The binder covers a patch made mostly of β-strands, where aromatic side chains lie among small polar ones and a few charges. The target is a T9SS type A sorting domain-containing protein from Niastella, and the sequence here may be a single domain of it.

Target sequence: MEKPSTTFHVEPQKVYDKQSNMLTWYVTESGIVNVWLQHGASESYKLTDINGRIINQGDLKDGRVMFTELERSIYTIHVNTAKGTIRKEIDIQ

Starting minibinder, 63 residues: NNLASQAGQLIDGDQAPENIDRFRRELRRRGIRRREALRRYRPVVPPEDREFFEWVVDIVAPQ

Nothing here has been measured: the structures and the effects on binding are all computational predictions.

At the start, helices 2 and 4 of the binder make most of the interface. In helix 2, Pro17 rests on target Trp25, Ile20 and Asp21 meet target Tyr26, and Arg24 pairs with target Glu29. In helix 4, Glu51, Phe52 and Trp55 gather around target Trp36, while Ile59 and Val60 close in on target Tyr26. Helix 1 adds Ile11, against target Met22. This design is our first lead.

Here's my read on P17A with D21S: probably a large loss in predicted affinity. Both changes lie in helix 2. The proline's packing on target Trp25 and the aspartate's hydrogen bond to target Tyr26 disappear, and the binder adopts a different pose in which both new side chains only graze that tyrosine. I can't apportion the damage between them.

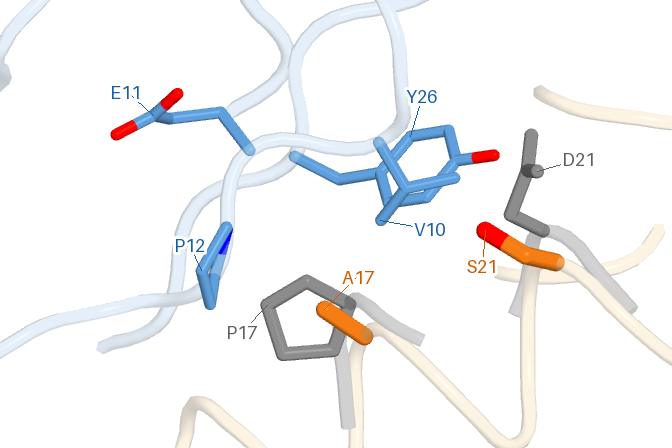
P17A and D21S with target Val10, Glu11, Pro12 and Tyr26, the old binder overlaid on the new pose, with old side chains gray, new ones orange and target residues blue. Dashes in these pictures mark polar contacts in a single prediction; the description keeps to bonds found in a majority of the models.

Bottom line on E51P: improved predicted binding. This helix 4 position lies against target Trp36 before and after, though the pose shifts. Proline's nonpolar ring may suit an indole better than a charged glutamate does, or its constrained backbone may reseat the helix. This mutant becomes the current lead.

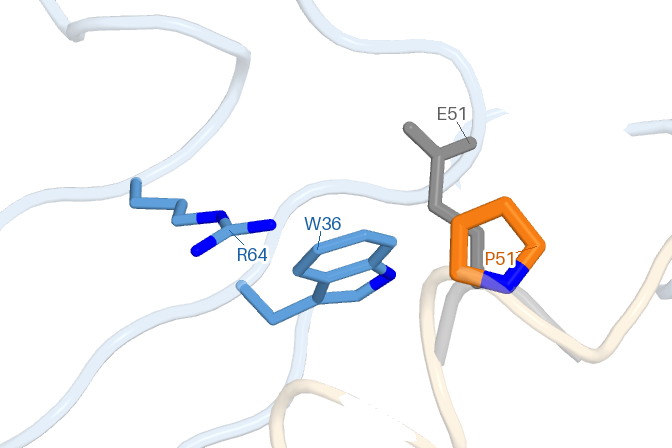
E51P beside target Trp36 and Arg64.

In our computational screen, I59T is predicted to weaken binding sharply. Threonine keeps this helix 4 position in touch with target Tyr26 and Asn34, and the shifted pose even gives binder Asp58 a salt bridge to target Arg64. My inference is that the site wants isoleucine's larger hydrophobic surface, and the new ion pair cannot compensate. Ile59 stays.

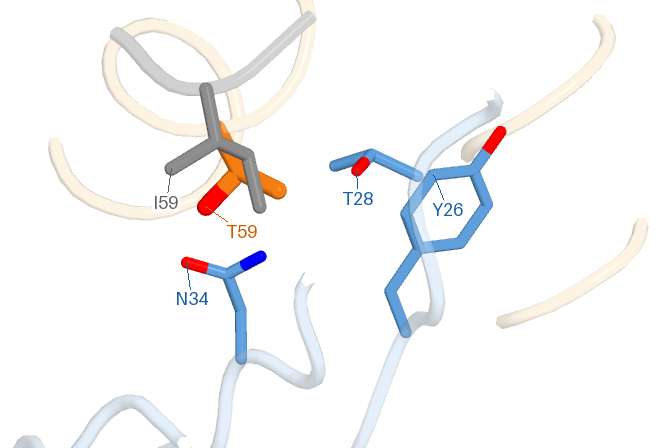
I59T with target Tyr26, Thr28 and Asn34.

Q15R is a predicted gain for binding. The glutamine, in a binder loop, has no consistent partner, whereas arginine hydrogen-bonds to target Tyr16 and Gln38 and lies against target Tyr16 and Met22. Its length and guanidinium group probably let it extend the interface. As the pose adjusts, binder Asp49 also pairs with target Lys18, and binder Trp55 reaches target Trp25. The current lead now carries E51P and Q15R.

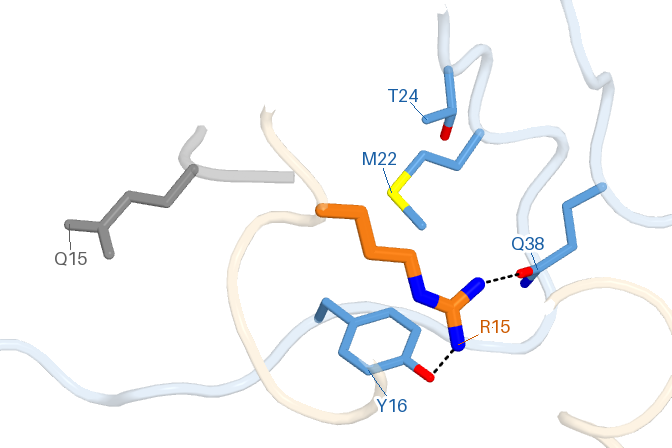
Q15R with target Tyr16, Met22, Thr24 and Gln38, the old binder overlaid on the new pose.

Computationally, the binder carrying I20D binds far less favorably than the current lead. The isoleucine in helix 2 sits against target Tyr26, and with aspartate there the binder can no longer be placed reliably. I suspect the cost of burying a carboxylate against an aromatic ring.

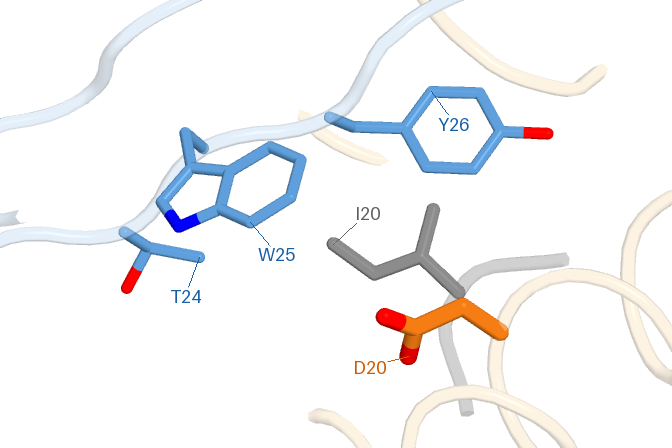
I20D with target Thr24, Trp25 and Tyr26, the mutant superposed on the earlier pose.

As for W55F, the binder ends up binding worse in the model. Phenylalanine at this helix 4 position keeps the contacts with target Asn34, Val35, Trp36 and Arg64 but gives up those with target Thr24 and Trp25. The smaller ring apparently cannot span both strands as the indole does, so tryptophan stays.

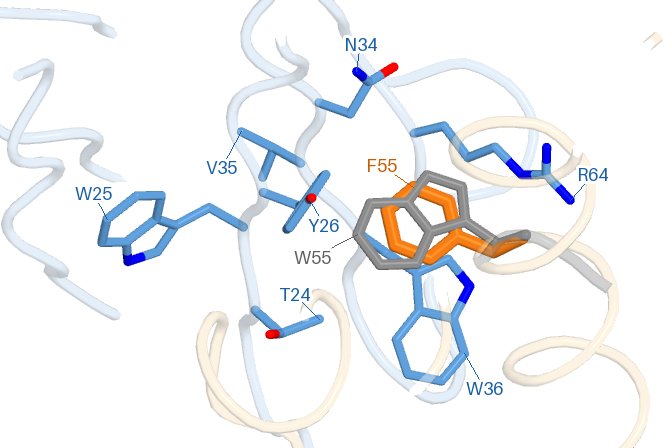
W55F among target Thr24, Trp25, Tyr26, Asn34, Val35, Trp36 and Arg64.

My read on I59S: probably a large drop in computed affinity. Where the binder's isoleucine covers target Tyr26 and Asn34, the serine mutant gives no trustworthy pose to inspect. Serine has even less nonpolar surface than threonine, which fits a need for hydrophobic bulk here.

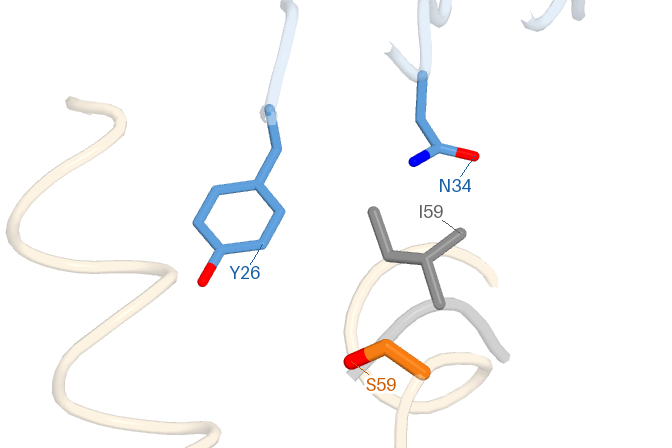
I59S with target Tyr26 and Asn34, the mutant superposed on the earlier pose.

The bottom line on E48S is poorer predicted binding. The glutamate, early in helix 4, forms a salt bridge with target Lys18, while serine merely brushes target Gln38. Binder Asp49 also lets go of that lysine, and binder Arg15 leaves target Met22. Serine is a weak helix former too, so I wouldn't assume that the lost charge is the cause. The change is dropped.

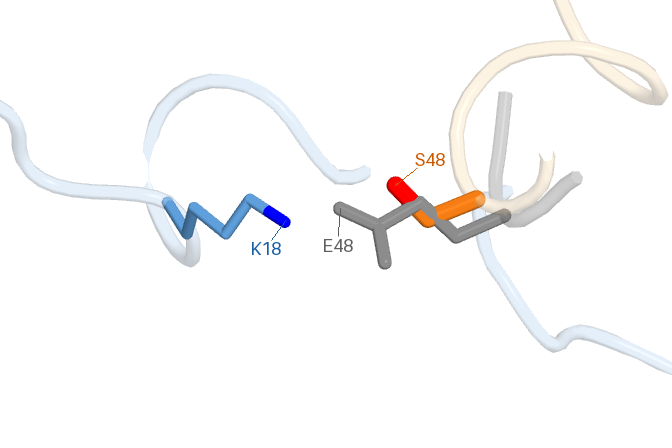
E48S beside target Lys18.

In the screen, I20L with W55Q is predicted to weaken binding greatly. In the current lead, Ile20 touches target Tyr26 and Trp55 stretches across the strands bearing target Trp25 and Trp36. The double mutant has no dependable pose. Trading the indole for a polar amide is a plausible cause, given W55F, but the leucine could contribute too.

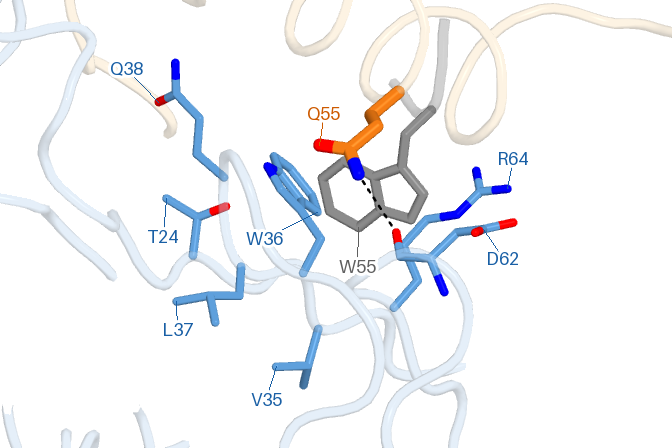
W55Q with target Thr24, Val35, Trp36, Leu37, Gln38, Asp62 and Arg64.

R15A is a loss for modelled binding. Alanine makes no lasting contact, so the binder loop gives up its hydrogen bonds to target Tyr16 and Gln38 along with its packing. The pose shifts, and the links from binder Asp49 to target Lys18 and from binder Trp55 to target Trp25 go as well. What arrives with arginine leaves with it, suggesting that this side chain helps set the pose.

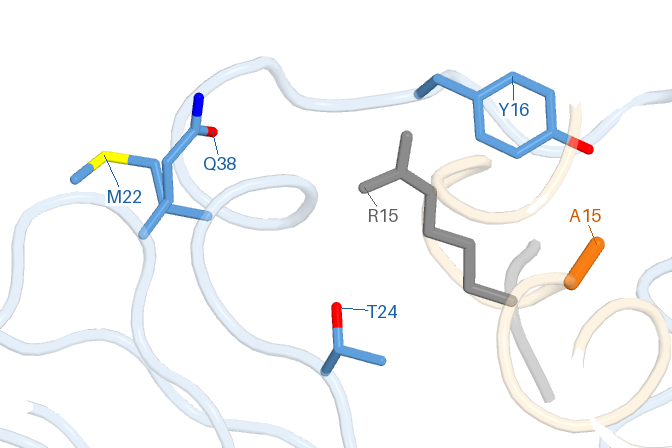
R15A with target Tyr16, Met22, Thr24 and Gln38.

By computation, the D21W mutant compares very unfavorably with the current lead. The aspartate in helix 2 both touches and hydrogen-bonds to target Tyr26, and with tryptophan no convincing placement emerges. An indole is much bulkier and cannot stand in for a carboxylate as a hydrogen-bond acceptor, and either difference could matter.

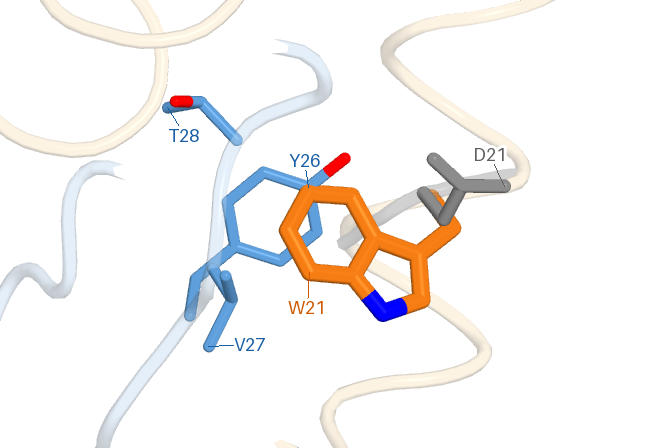
D21W with target Tyr26, Val27 and Thr28, the mutant superposed on the earlier pose.

As for I20T, the binder is expected to bind about as well as before. Threonine still rests on target Tyr26. Elsewhere, binder Arg15 trades its contact with target Met22 for a hydrogen bond to the backbone of target Asn21, and binder Asp49 parts from target Lys18. Being neutral and β-branched, threonine probably mimics isoleucine here in a way aspartate cannot. The current lead keeps Ile20.

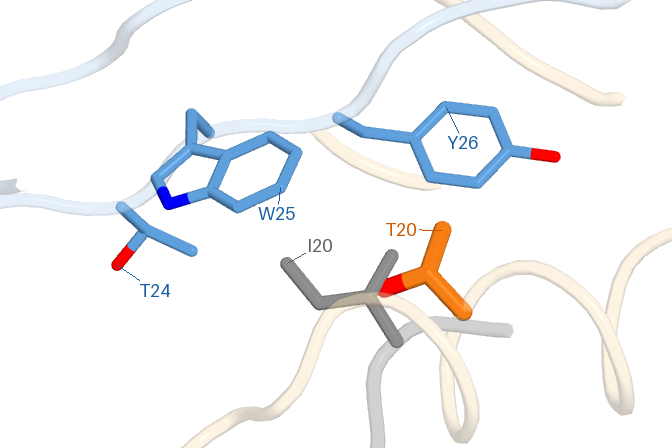
I20T with target Thr24, Trp25 and Tyr26.

Here's my read on F52Y: probably no real difference in predicted affinity. Either ring reaches from helix 4 to target Thr24 and Trp36, so the added hydroxyl seems to be tolerated. Binder Trp55 loses touch with target Trp25 at no evident cost. Phe52 is retained.

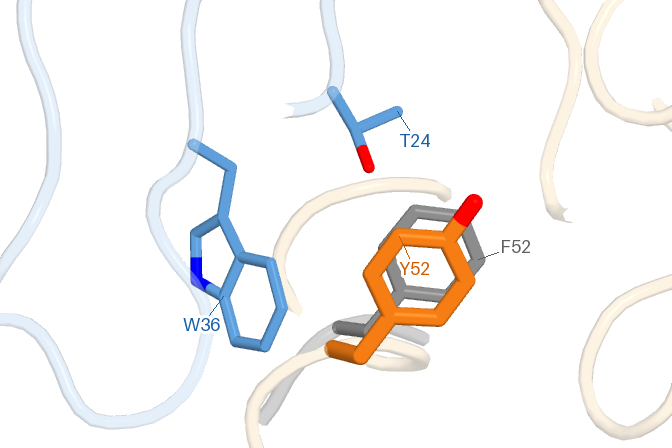
F52Y beside target Thr24 and Trp36.

Bottom line on I20M with F52E: much poorer computed binding. The original side chains cover target Tyr26 from helix 2 and target Thr24 and Trp36 from helix 4, and the mutant cannot be positioned with confidence. I suspect the charge replacing an aromatic ring, but neither change is tested alone.

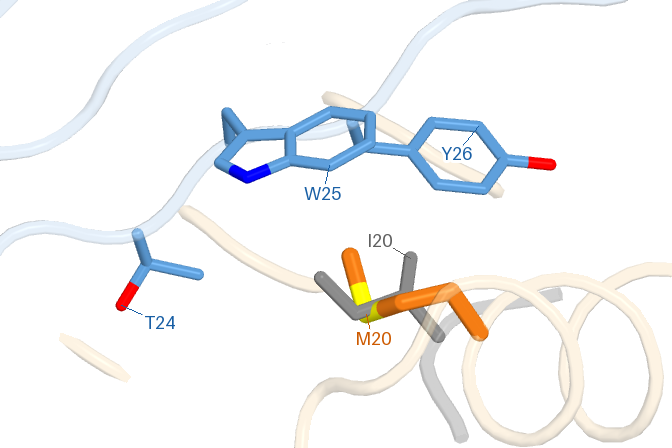
I20M with target Thr24, Trp25 and Tyr26, the mutant superposed on the earlier pose.

Our screen predicts that I59N weakens binding severely. Asparagine preserves the contacts with target Tyr26 and Asn34 and even adds a hydrogen bond to the latter, while binder Arg15 and Asp49 lose target Met22 and Lys18, respectively. As with threonine and serine, a polar group seems a poor substitute for hydrophobic packing at this position.

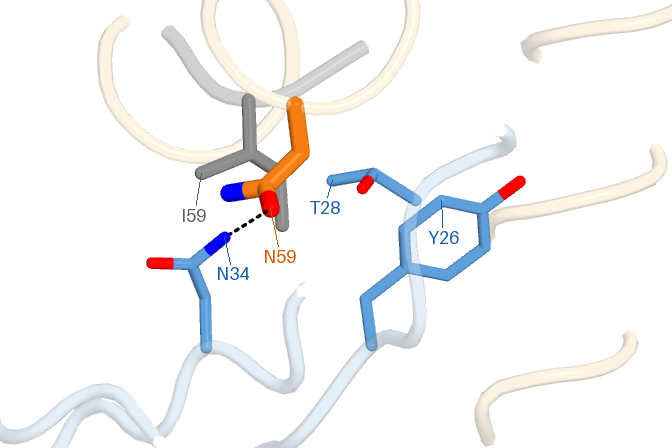
I59N with target Tyr26, Thr28 and Asn34.

V44L with E48Q is a predicted gain for binding. Binder position 44, in helix 3, makes no steady contact with either side chain. At binder position 48, glutamine gives up the salt bridge to target Lys18 and only skims target Gln38. The pose shifts and the backbone of binder Gly13 hydrogen-bonds to target Asn21, while binder Arg15 loses target Met22 and binder Asp49 loses the lysine. These contacts don't readily explain the gain, and I can't credit either change alone. They do suggest that E48S suffers from something beyond its lost salt bridges. Both changes are carried forward.

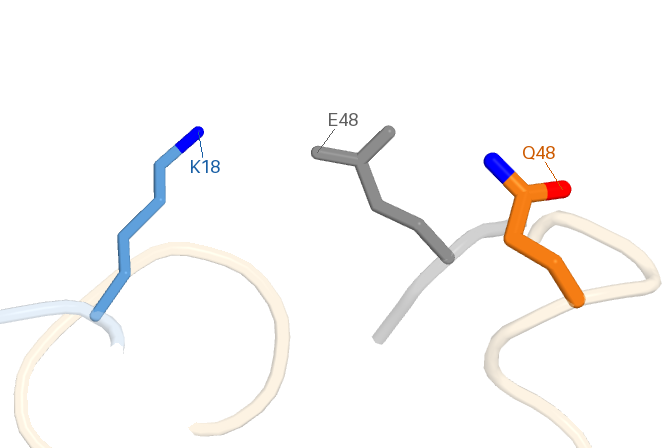
E48Q beside target Lys18.

That mutant is the best design overall. It combines Q15R, V44L, E48Q and E51P, has a confidently modelled interface, and is predicted to bind far better than the starting design.

Final sequence: NNLASQAGQLIDGDRAPENIDRFRRELRRRGIRRREALRRYRPLVPPQDRPFFEWVVDIVAPQ

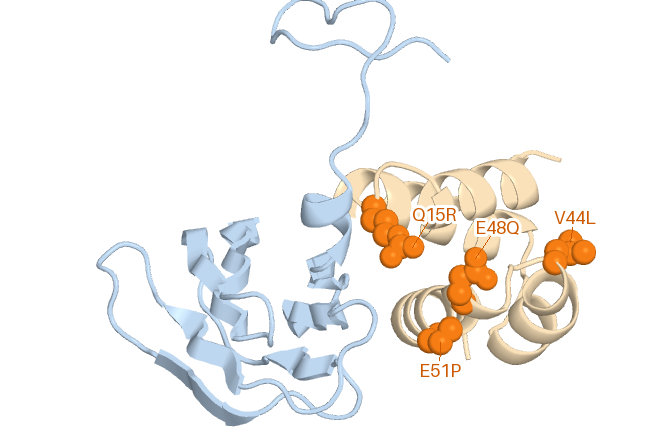
The whole final complex, with the target pale blue, the binder pale orange and the side chains that differ from the start as orange spheres.

The predictions favor a binder that covers target Tyr26 and Trp36 with largely nonpolar side chains. On binder helix 4, that means a broad indole at 55, an aromatic ring at 52 (phenylalanine or tyrosine), isoleucine at 59, and proline in preference to glutamate at 51. On helix 2, they favor a neutral, β-branched residue at 20 and keeping Asp21 for its hydrogen bond to target Tyr26. Binder Pro17 stays on target Trp25, though its own contribution is not isolated.

Around that core, the models favor arginine at binder position 15, which finally engages target Asn21 and Gln38. The final design also pairs binder Arg24 and Arg28 with target Glu29 and binder Asp58 with target Arg64, all untested, whereas salt bridges to target Lys18 appear dispensable. In the binder, the predictions argue against small polar residues at 59, aspartate at 20, tryptophan at 21, a smaller ring at 55, serine at 48 and trimming Arg15 to alanine. At position 59 in particular, a new hydrogen bond or nearby salt bridge does not appear to repay the loss of hydrophobic surface.